The target is a cupredoxin-like protein from Gammaproteobacteria: MSTRMIRIFAFAAACVAVAAQADELPAYKLTVTDAGFEPSTLEVTAGQRFRLDVTNASKAPIEFESKPLKKEKIIAAGASTTLEFQALKPGGYKFVNEFRETEKAGQGEIVAH

The starting antibody Fv, numbered sequentially along each chain (H: heavy, L: light, target residues unprefixed), is: VH: QVQLVQSGAEVKKPGSSVKVSCKASGGTISLSDVSWVRQAPGQGLEWMGSINDDRGTTNYAQKFQGRVTITADESTSTAYMELSSLRSEDTAVYYCARIRHRSFSHWGQGTLVTVSS VL: DIQMTQSPSSVSASVGDRVTITCRASQGDDMIVNWYQQKPGKAPKLLIYAWVLLDSGVPSRFSGSGSGTDFTLTISSLQPEDFATYYCQQFYSTYTFGQGTKVEIK

Every structure and outcome here is a computed prediction, untested by experiment.

## Mutant 1

H:His101 hydrogen-bonds to the target's Glu63 and Glu98 and rests against Phe99. L:Ile32 touches Ile74, L:Tyr49 touches Phe99, and L:Ala50 meets Pro61 and Phe99. Would H:His101Ile, L:Ile32Val, L:Tyr49Pro and L:Ala50Asn likely compromise the antibody's hold?

Result: Yes, severely, the prediction says. No reliable complex emerges. Isoleucine cannot make histidine's hydrogen bonds, and proline may distort the framework, but the mutations cannot be judged separately. The starting design remains the template.

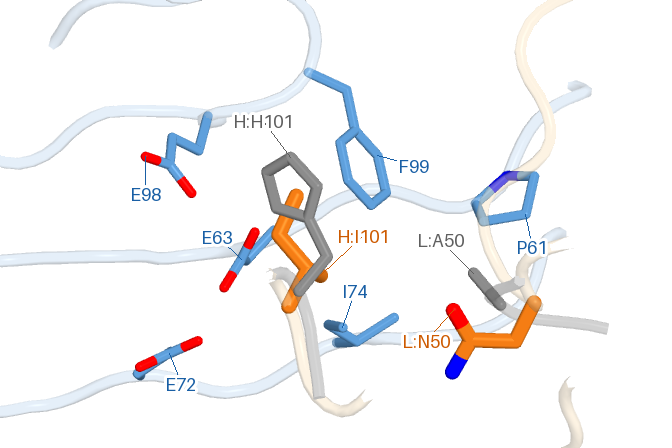
H:His101Ile and L:Ala50Asn, overlaid on the template's pose near Pro61, Glu63, Glu98 and Phe99, with old side chains gray, new ones orange and target residues blue. The close-ups each come from a single predicted structure, whose polar contacts are dashed; the description keeps to bonds found in a majority of the models.

## Mutant 2

H:Arg102 forms a salt bridge with Glu72 and leans on Ile74, while L:Tyr49 lies against Phe99. With H:Arg102Tyr and L:Tyr49Gln, is the antibody predicted to bind better or worse than the template?

Result: Worse, as modelled. H:Tyr102 keeps Ile74 but offers Glu72 only a hydrogen bond. L:Gln49 just grazes Phe99, and L:Trp51 loses Ile75. Weaker charge pairing and thinner aromatic packing could both contribute.

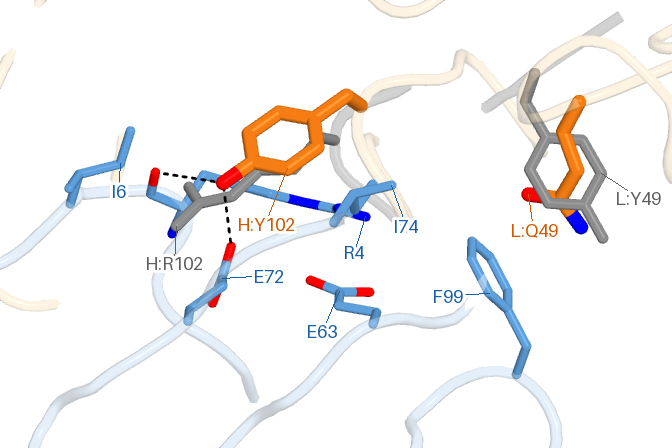
H:Arg102Tyr and L:Tyr49Gln with Glu72, Ile74 and Phe99.

## Mutant 3

H:His101 engages Glu63, Glu98 and Phe99, and H:Arg102 engages Glu72 and Ile74. L:Asp30 pairs with Lys73, and L:Leu53 covers Pro61 and Phe99. What is the verdict on H:His101Lys, H:Arg102His, L:Asp30Asn and L:Leu53Val?

Result: Highly detrimental in the prediction, with no trustworthy placement on the target. Giving up salt bridges while shortening a hydrophobic side chain may be too much at once.

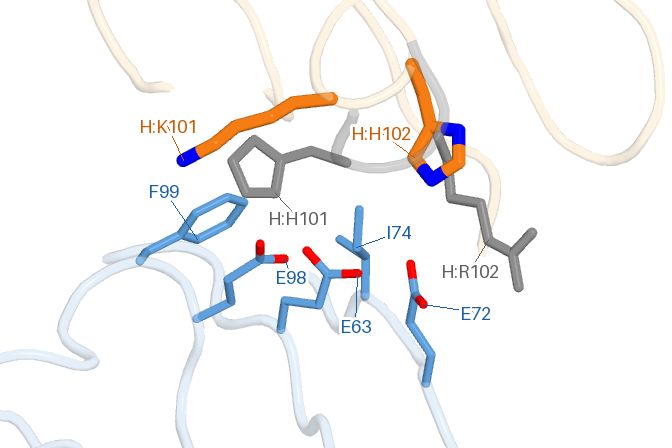
H:His101Lys and H:Arg102His with Glu63, Glu72, Glu98 and Phe99.

## Mutant 4

L:Asp30 has its salt bridge to Lys73, and L:Trp51 spreads across Pro61, Ile74, Ile75 and Ala76. Should we expect L:Asp30Asn and L:Trp51Thr to leave binding intact, or change it?

Result: Predicted binding changes for the better, and this becomes the template. L:Asn30 hydrogen-bonds to the Ala76 backbone, while L:Thr51 only brushes Pro61. The antibody repositions: H:Arg100 pairs with Glu101, and H:His101 leaves Glu63 to bond with Glu101 and the Glu98 backbone. Shedding the bulky tryptophan may permit this fit, though neither mutation is tested alone.

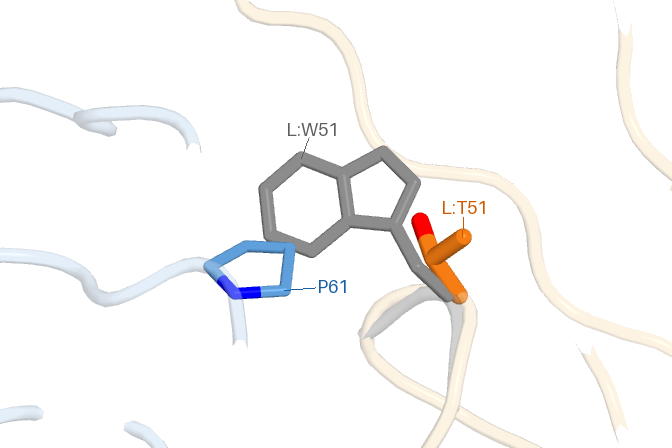
L:Trp51Thr beside Pro61, with the previous binder overlaid on the new pose.

## Mutant 5

H:Ile29 has no lasting contact with the target, and L:Phe91 sits against Ile74. Would H:Ile29Ala and L:Phe91His likely weaken the hold?

Result: Yes, the predicted hold weakens. H:Ala29 stays clear of the target, and L:His91 hardly reaches Ile74, although H:Arg102 picks up Ile74 and L:Thr51 settles against Pro61. The cost might lie in poorer packing at L:91 in this pose, or in lost support for CDR-H1.

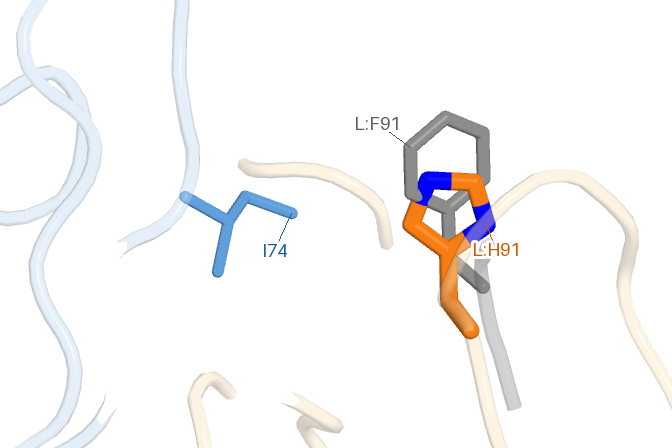
L:Phe91His beside Ile74.

## Mutant 6

H:Arg102 now bridges Glu63 and Glu72 and touches Phe99, which L:Tyr49 only skims. Is predicted binding better or worse with H:Arg102Tyr and L:Tyr49Trp?

Result: Much worse, by prediction. H:Tyr102 hydrogen-bonds to Glu63 and contacts Ile74 and Phe99, and L:Trp49 reaches Phe99. But the antibody moves, and H:Arg100 and H:His101 lose Glu101. The extra aromatic packing apparently fails to repay the lost salt bridges and hydrogen bonds.

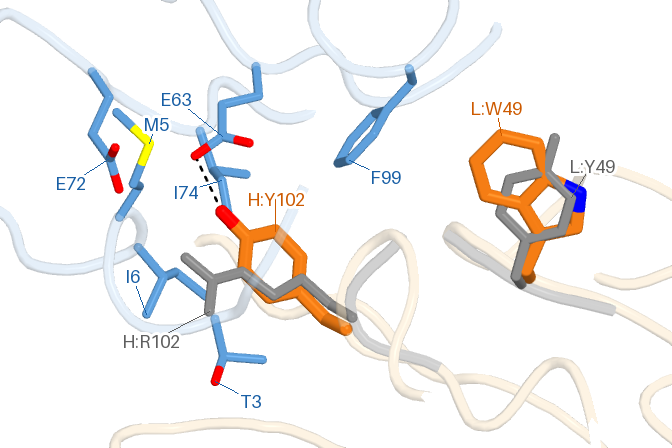
H:Arg102Tyr and L:Tyr49Trp near Glu63, Glu72, Ile74 and Phe99, with the template overlaid on the new pose.

## Mutant 7

H:Asp33, H:Arg55 and H:Thr57 make no persistent contacts, whereas H:Arg102 holds Glu63, Glu72 and Phe99. What is the verdict on H:Asp33Tyr, H:Arg55Phe, H:Thr57Ser and H:Arg102Leu?

Result: Strongly detrimental, as computed. In an altered pose, H:Phe55 meets Lys70 and H:Leu102 lies against Glu72 and Ile74, while H:Tyr33 and H:Ser57 merely graze Lys67 and Lys70, respectively. H:His101 regains Glu63, but the links to Glu101 disappear. These contacts do not reveal which mutation is costly.

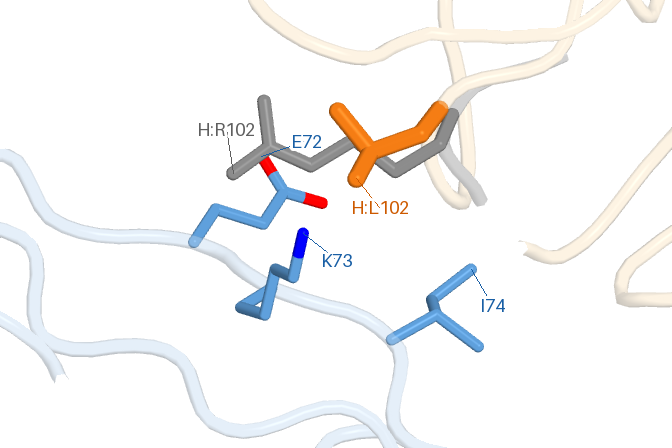
H:Arg102Leu near Glu72, Lys73 and Ile74, with the template overlaid on the new pose.

## Mutant 8

H:Asp54 has no regular partner on the target, and L:Tyr49 lightly touches Phe99. Should we expect H:Asp54Ala and L:Tyr49Asp to preserve binding, or change it?

Result: They change it greatly for the worse in the prediction, leaving no credible complex. A carboxylate is a poor neighbour for Phe99, though losing H:Asp54 could also matter.

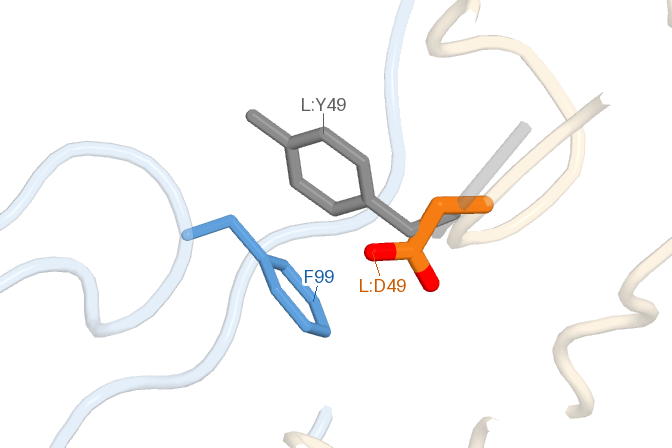
L:Tyr49Asp beside Phe99.

## Mutant 9

H:Arg55 stays off the target, and H:Arg100 pairs with Glu101. L:Ile32 contacts Pro61 and Phe99, and L:Val52 contacts Ala60. Would H:Arg55Gly, H:Arg100Asp, L:Ile32Tyr and L:Val52Tyr likely compromise the hold?

Result: Yes, and badly, as modelled. The antibody finds no dependable position. An aspartate could repel Glu101, and the tyrosines may crowd spaces that suit smaller side chains.

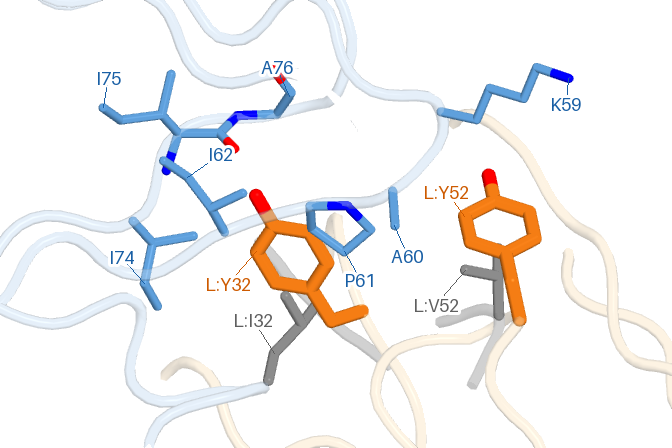
L:Ile32Tyr and L:Val52Tyr near Ala60, Pro61 and Ile74.

## Mutant 10

H:Arg102 engages Glu63, Glu72 and Phe99, while H:Arg55, H:Ser103 and L:Tyr92 have no stable target contacts. With H:Arg55Phe, H:Arg102Leu, H:Ser103Ala and L:Tyr92Asp, is the antibody expected to bind better or worse than the template?

Result: Better, as predicted, so this is the new template. The antibody resettles, giving up Glu101 as H:His101 returns to Glu63 and L:Asn30 bonds to the Ser80 backbone. H:Phe55 nestles against Lys67, Lys70, Lys71 and Glu72, and its backbone hydrogen-bonds to Lys70. H:Leu102 covers Glu72 and Ile74. The carbon stretches of lysine and glutamate plausibly offer a good packing surface.

Mutant 7 shares these two mutations, however, so their companions matter. H:Ala103 and L:Asp92 make no lasting contact, and H:Asp33 now sits near the like-charged Glu72, so the contacts only partly explain the gain.

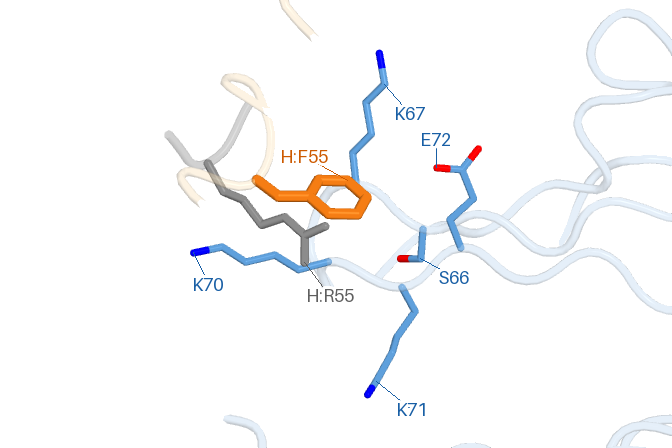
H:Arg55Phe among Lys67, Lys70, Lys71 and Glu72, with the previous binder overlaid on the new pose.

## Mutant 11

H:Phe55 lies against Lys67 and the Lys70 to Glu72 stretch, and L:Ala50 fits against Pro61, Ile74 and Phe99. What is the verdict on H:Phe55Trp and L:Ala50Phe?

Result: Severely detrimental, as modelled, with no convincing bound arrangement. Both mutations add bulk where the fit is already close, so crowding at either site is a plausible cause.

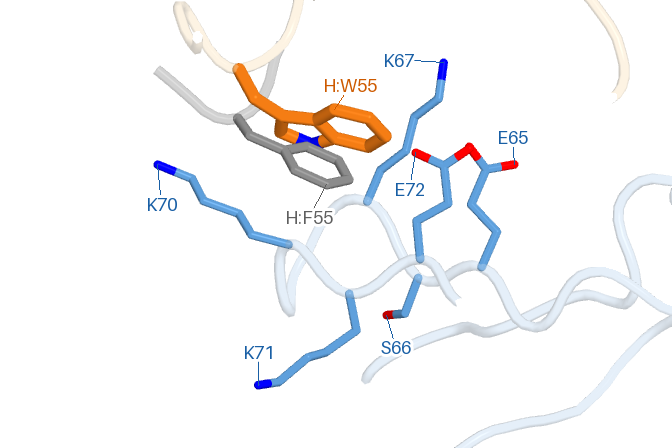
H:Phe55Trp with Lys67, Lys70, Lys71 and Glu72.

## Mutant 12

H:Leu102 rests on Glu72 and Ile74, and L:Leu53 on Pro61 and Phe99. Should we expect H:Leu102Gln and L:Leu53Val to leave binding intact?

Result: No, predicted binding becomes far worse. H:Gln102 retains only Ile74, L:Val53 scarcely reaches Pro61, and H:Asp54 loses a salt bridge to Lys67. A more polar side chain at one site and a shorter one at the other probably thin the hydrophobic packing.

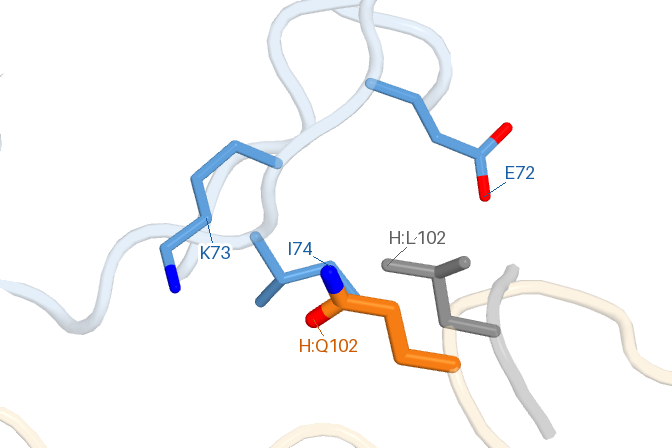
H:Leu102Gln with Glu72, Lys73 and Ile74.

## Mutant 13

L:Asn30 bonds to the Ser80 backbone. L:Tyr49 touches Phe99, L:Val52 touches Pro61, and L:Leu53 touches both. Would L:Asn30Val, L:Tyr49Phe, L:Val52Ile and L:Leu53Phe likely loosen the hold?

Result: Yes, it is predicted to loosen greatly, and the antibody docks differently. L:Val30 loses contact and L:Phe49 keeps Phe99. L:Ile52 and L:Phe53 move to Ala60, the latter also meeting the target's Arg100. Larger side chains may not fit around Pro61, and valine cannot replace asparagine's hydrogen bond.

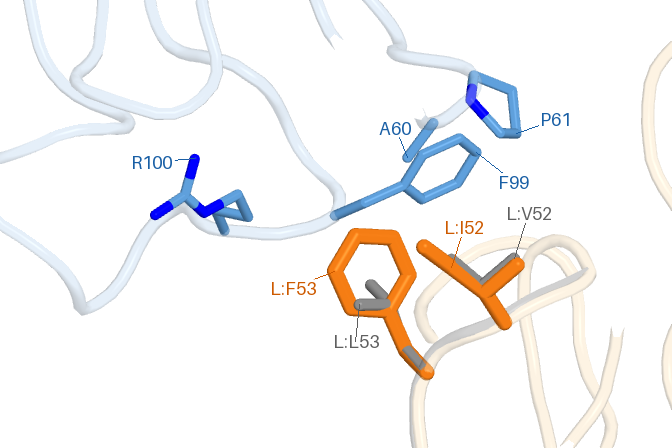
L:Leu53Phe and L:Val52Ile near Ala60, Pro61, Phe99 and Arg100, with the template overlaid on the new pose.

## Mutant 14

H:Phe55 occupies the patch around Lys70, and H:Leu102 contacts Glu72 and Ile74. Is predicted binding better or worse with H:Phe55Val and H:Leu102Arg?

Result: Worse, in the prediction. H:Val55 comes away from the target. H:Arg102 again bridges Glu63 and Glu72, and the links to Glu101 return as the antibody slides toward its earlier arrangement. The restored salt bridges seem to be worth less than the packing surrendered.

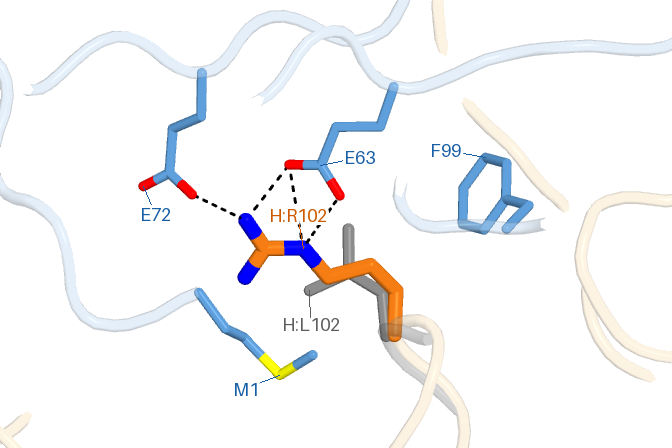
H:Leu102Arg near Glu63, Glu72 and Phe99, with the template overlaid on the new pose.

## Mutant 15

H:Phe55 presses against Lys67, Lys70, Lys71 and Glu72, and L:Tyr49 against Phe99. What is the verdict on H:Phe55Gln and L:Tyr49Trp?

Result: Very detrimental, as computed, with no well-defined complex. Glutamine lacks the ring's flat packing face. Yet L:Tyr49Trp also appears in the setback of mutant 6, so either mutation could be responsible.

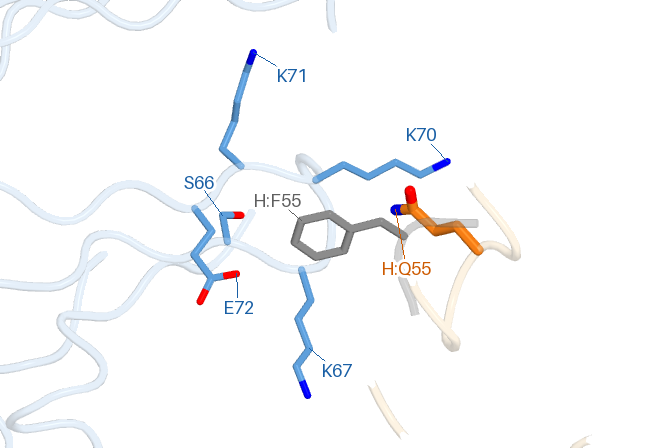
H:Phe55Gln, overlaid on the template's pose near Lys67, Lys70, Lys71 and Glu72.

## Mutant 16

H:His101 hydrogen-bonds to Glu63 and lies against Glu98 and Phe99, while L:Ile32 touches Ile74. Should we expect H:His101Asp and L:Ile32Phe to leave binding intact, or change it?

Result: Predicted binding changes sharply for the worse, and the antibody cannot be placed with confidence. Aspartate between the glutamates probably brings repulsion, and phenylalanine may be too large beside Ile74.

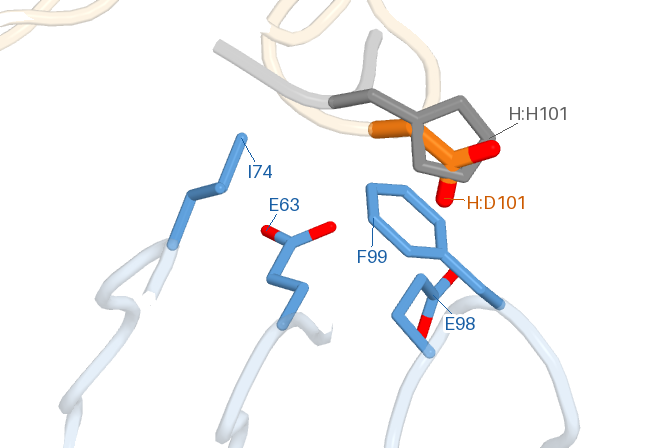
H:His101Asp with Glu63, Glu98 and Phe99.

## Mutant 17

L:Ile32 contacts Ile74, while L:Phe91 has no consistent contact in this template. Would L:Ile32Val and L:Phe91His likely compromise the hold?

Result: Unlikely; the hold is predicted to tighten, and this becomes the template. L:Val32 and L:His91 both lie against Ile74. L:Asp92 gains a salt bridge to Lys73, which H:Leu102 also reaches, and L:Asn30 meets Ala79. Slightly smaller side chains may let this strand draw closer. Each mutation appears in an earlier, poorer mutant (1 and 5), so the benefit seems to depend on context.

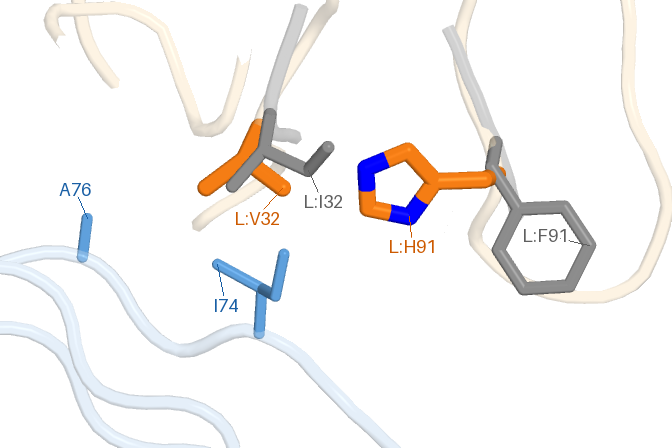
L:Ile32Val and L:Phe91His with Ile74 and Ala76.

## Mutant 18

H:Leu102 spans Glu72, Lys73 and Ile74, and L:Leu53 covers Pro61 and Phe99. With H:Leu102Asn and L:Leu53Phe, does the modelled antibody bind better or worse than the template?

Result: Far worse, as predicted. H:Asn102 bonds to Glu63 and keeps Ile74, while L:Phe53 keeps only Phe99. The antibody is displaced, and both H:Asp54 and H:Phe55 lose Lys67. The leucines probably help hold it in register.

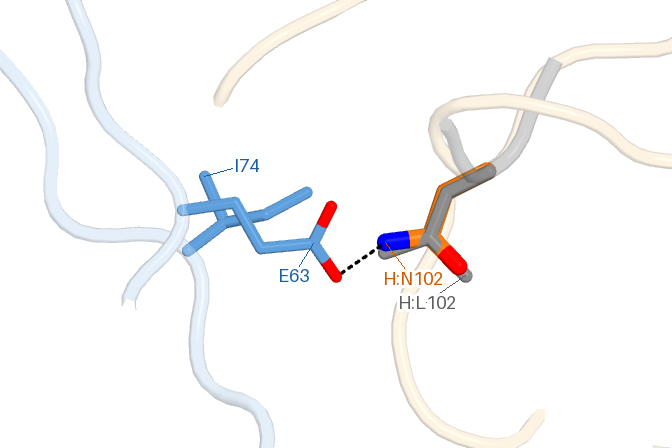
H:Leu102Asn near Glu63 and Ile74, with the template overlaid on the new pose.

## What the target wants

Mutant 17 is the best design, with a confidently modelled interface and far better predicted binding than the start. It carries H:Arg55Phe, H:Arg102Leu, H:Ser103Ala, L:Asp30Asn, L:Ile32Val, L:Trp51Thr, L:Phe91His and L:Tyr92Asp.

Its sequence is: VH: QVQLVQSGAEVKKPGSSVKVSCKASGGTISLSDVSWVRQAPGQGLEWMGSINDDFGTTNYAQKFQGRVTITADESTSTAYMELSSLRSEDTAVYYCARIRHLAFSHWGQGTLVTVSS VL: DIQMTQSPSSVSASVGDRVTITCRASQGDNMVVNWYQQKPGKAPKLLIYATVLLDSGVPSRFSGSGSGTDFTLTISSLQPEDFATYYCQQHDSTYTFGQGTKVEIK

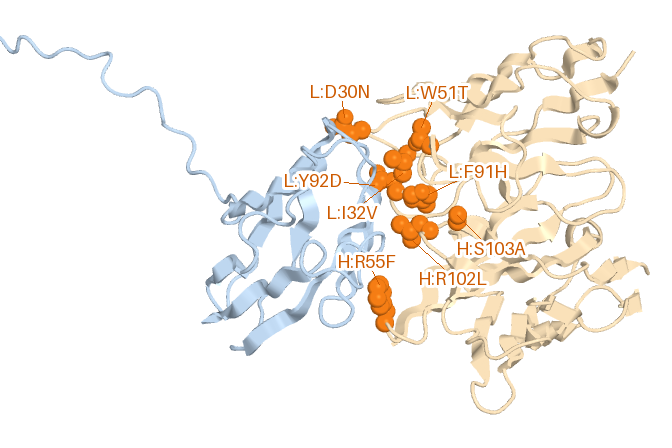
The whole final complex, with the target pale blue, the binder pale orange and side chains that differ from the start as orange spheres.

The predictions favor close packing by moderately sized side chains: phenylalanine at H:55 against Lys67 and Lys70 to Glu72, leucine at H:102 along Glu72 to Ile74, and L:Val32 and L:His91 beside Ile74. The hydrophobic Pro61 and Phe99 patch suits L:Tyr49, L:Ala50, L:Val52 and L:Leu53.

They also favor well-placed polar partners: H:His101 for Glu63, L:Asn30 for the Ser80 backbone, and aspartates at H:54 and L:92 for Lys67 and Lys73.

Since mutations always come in groups, the cautions are inferences. The predictions argue against extra bulk at L:32, L:50, L:52 and L:53, acids at H:100 and H:101, small polar replacements for H:Leu102, and replacing H:Phe55, H:His101 or L:Tyr49.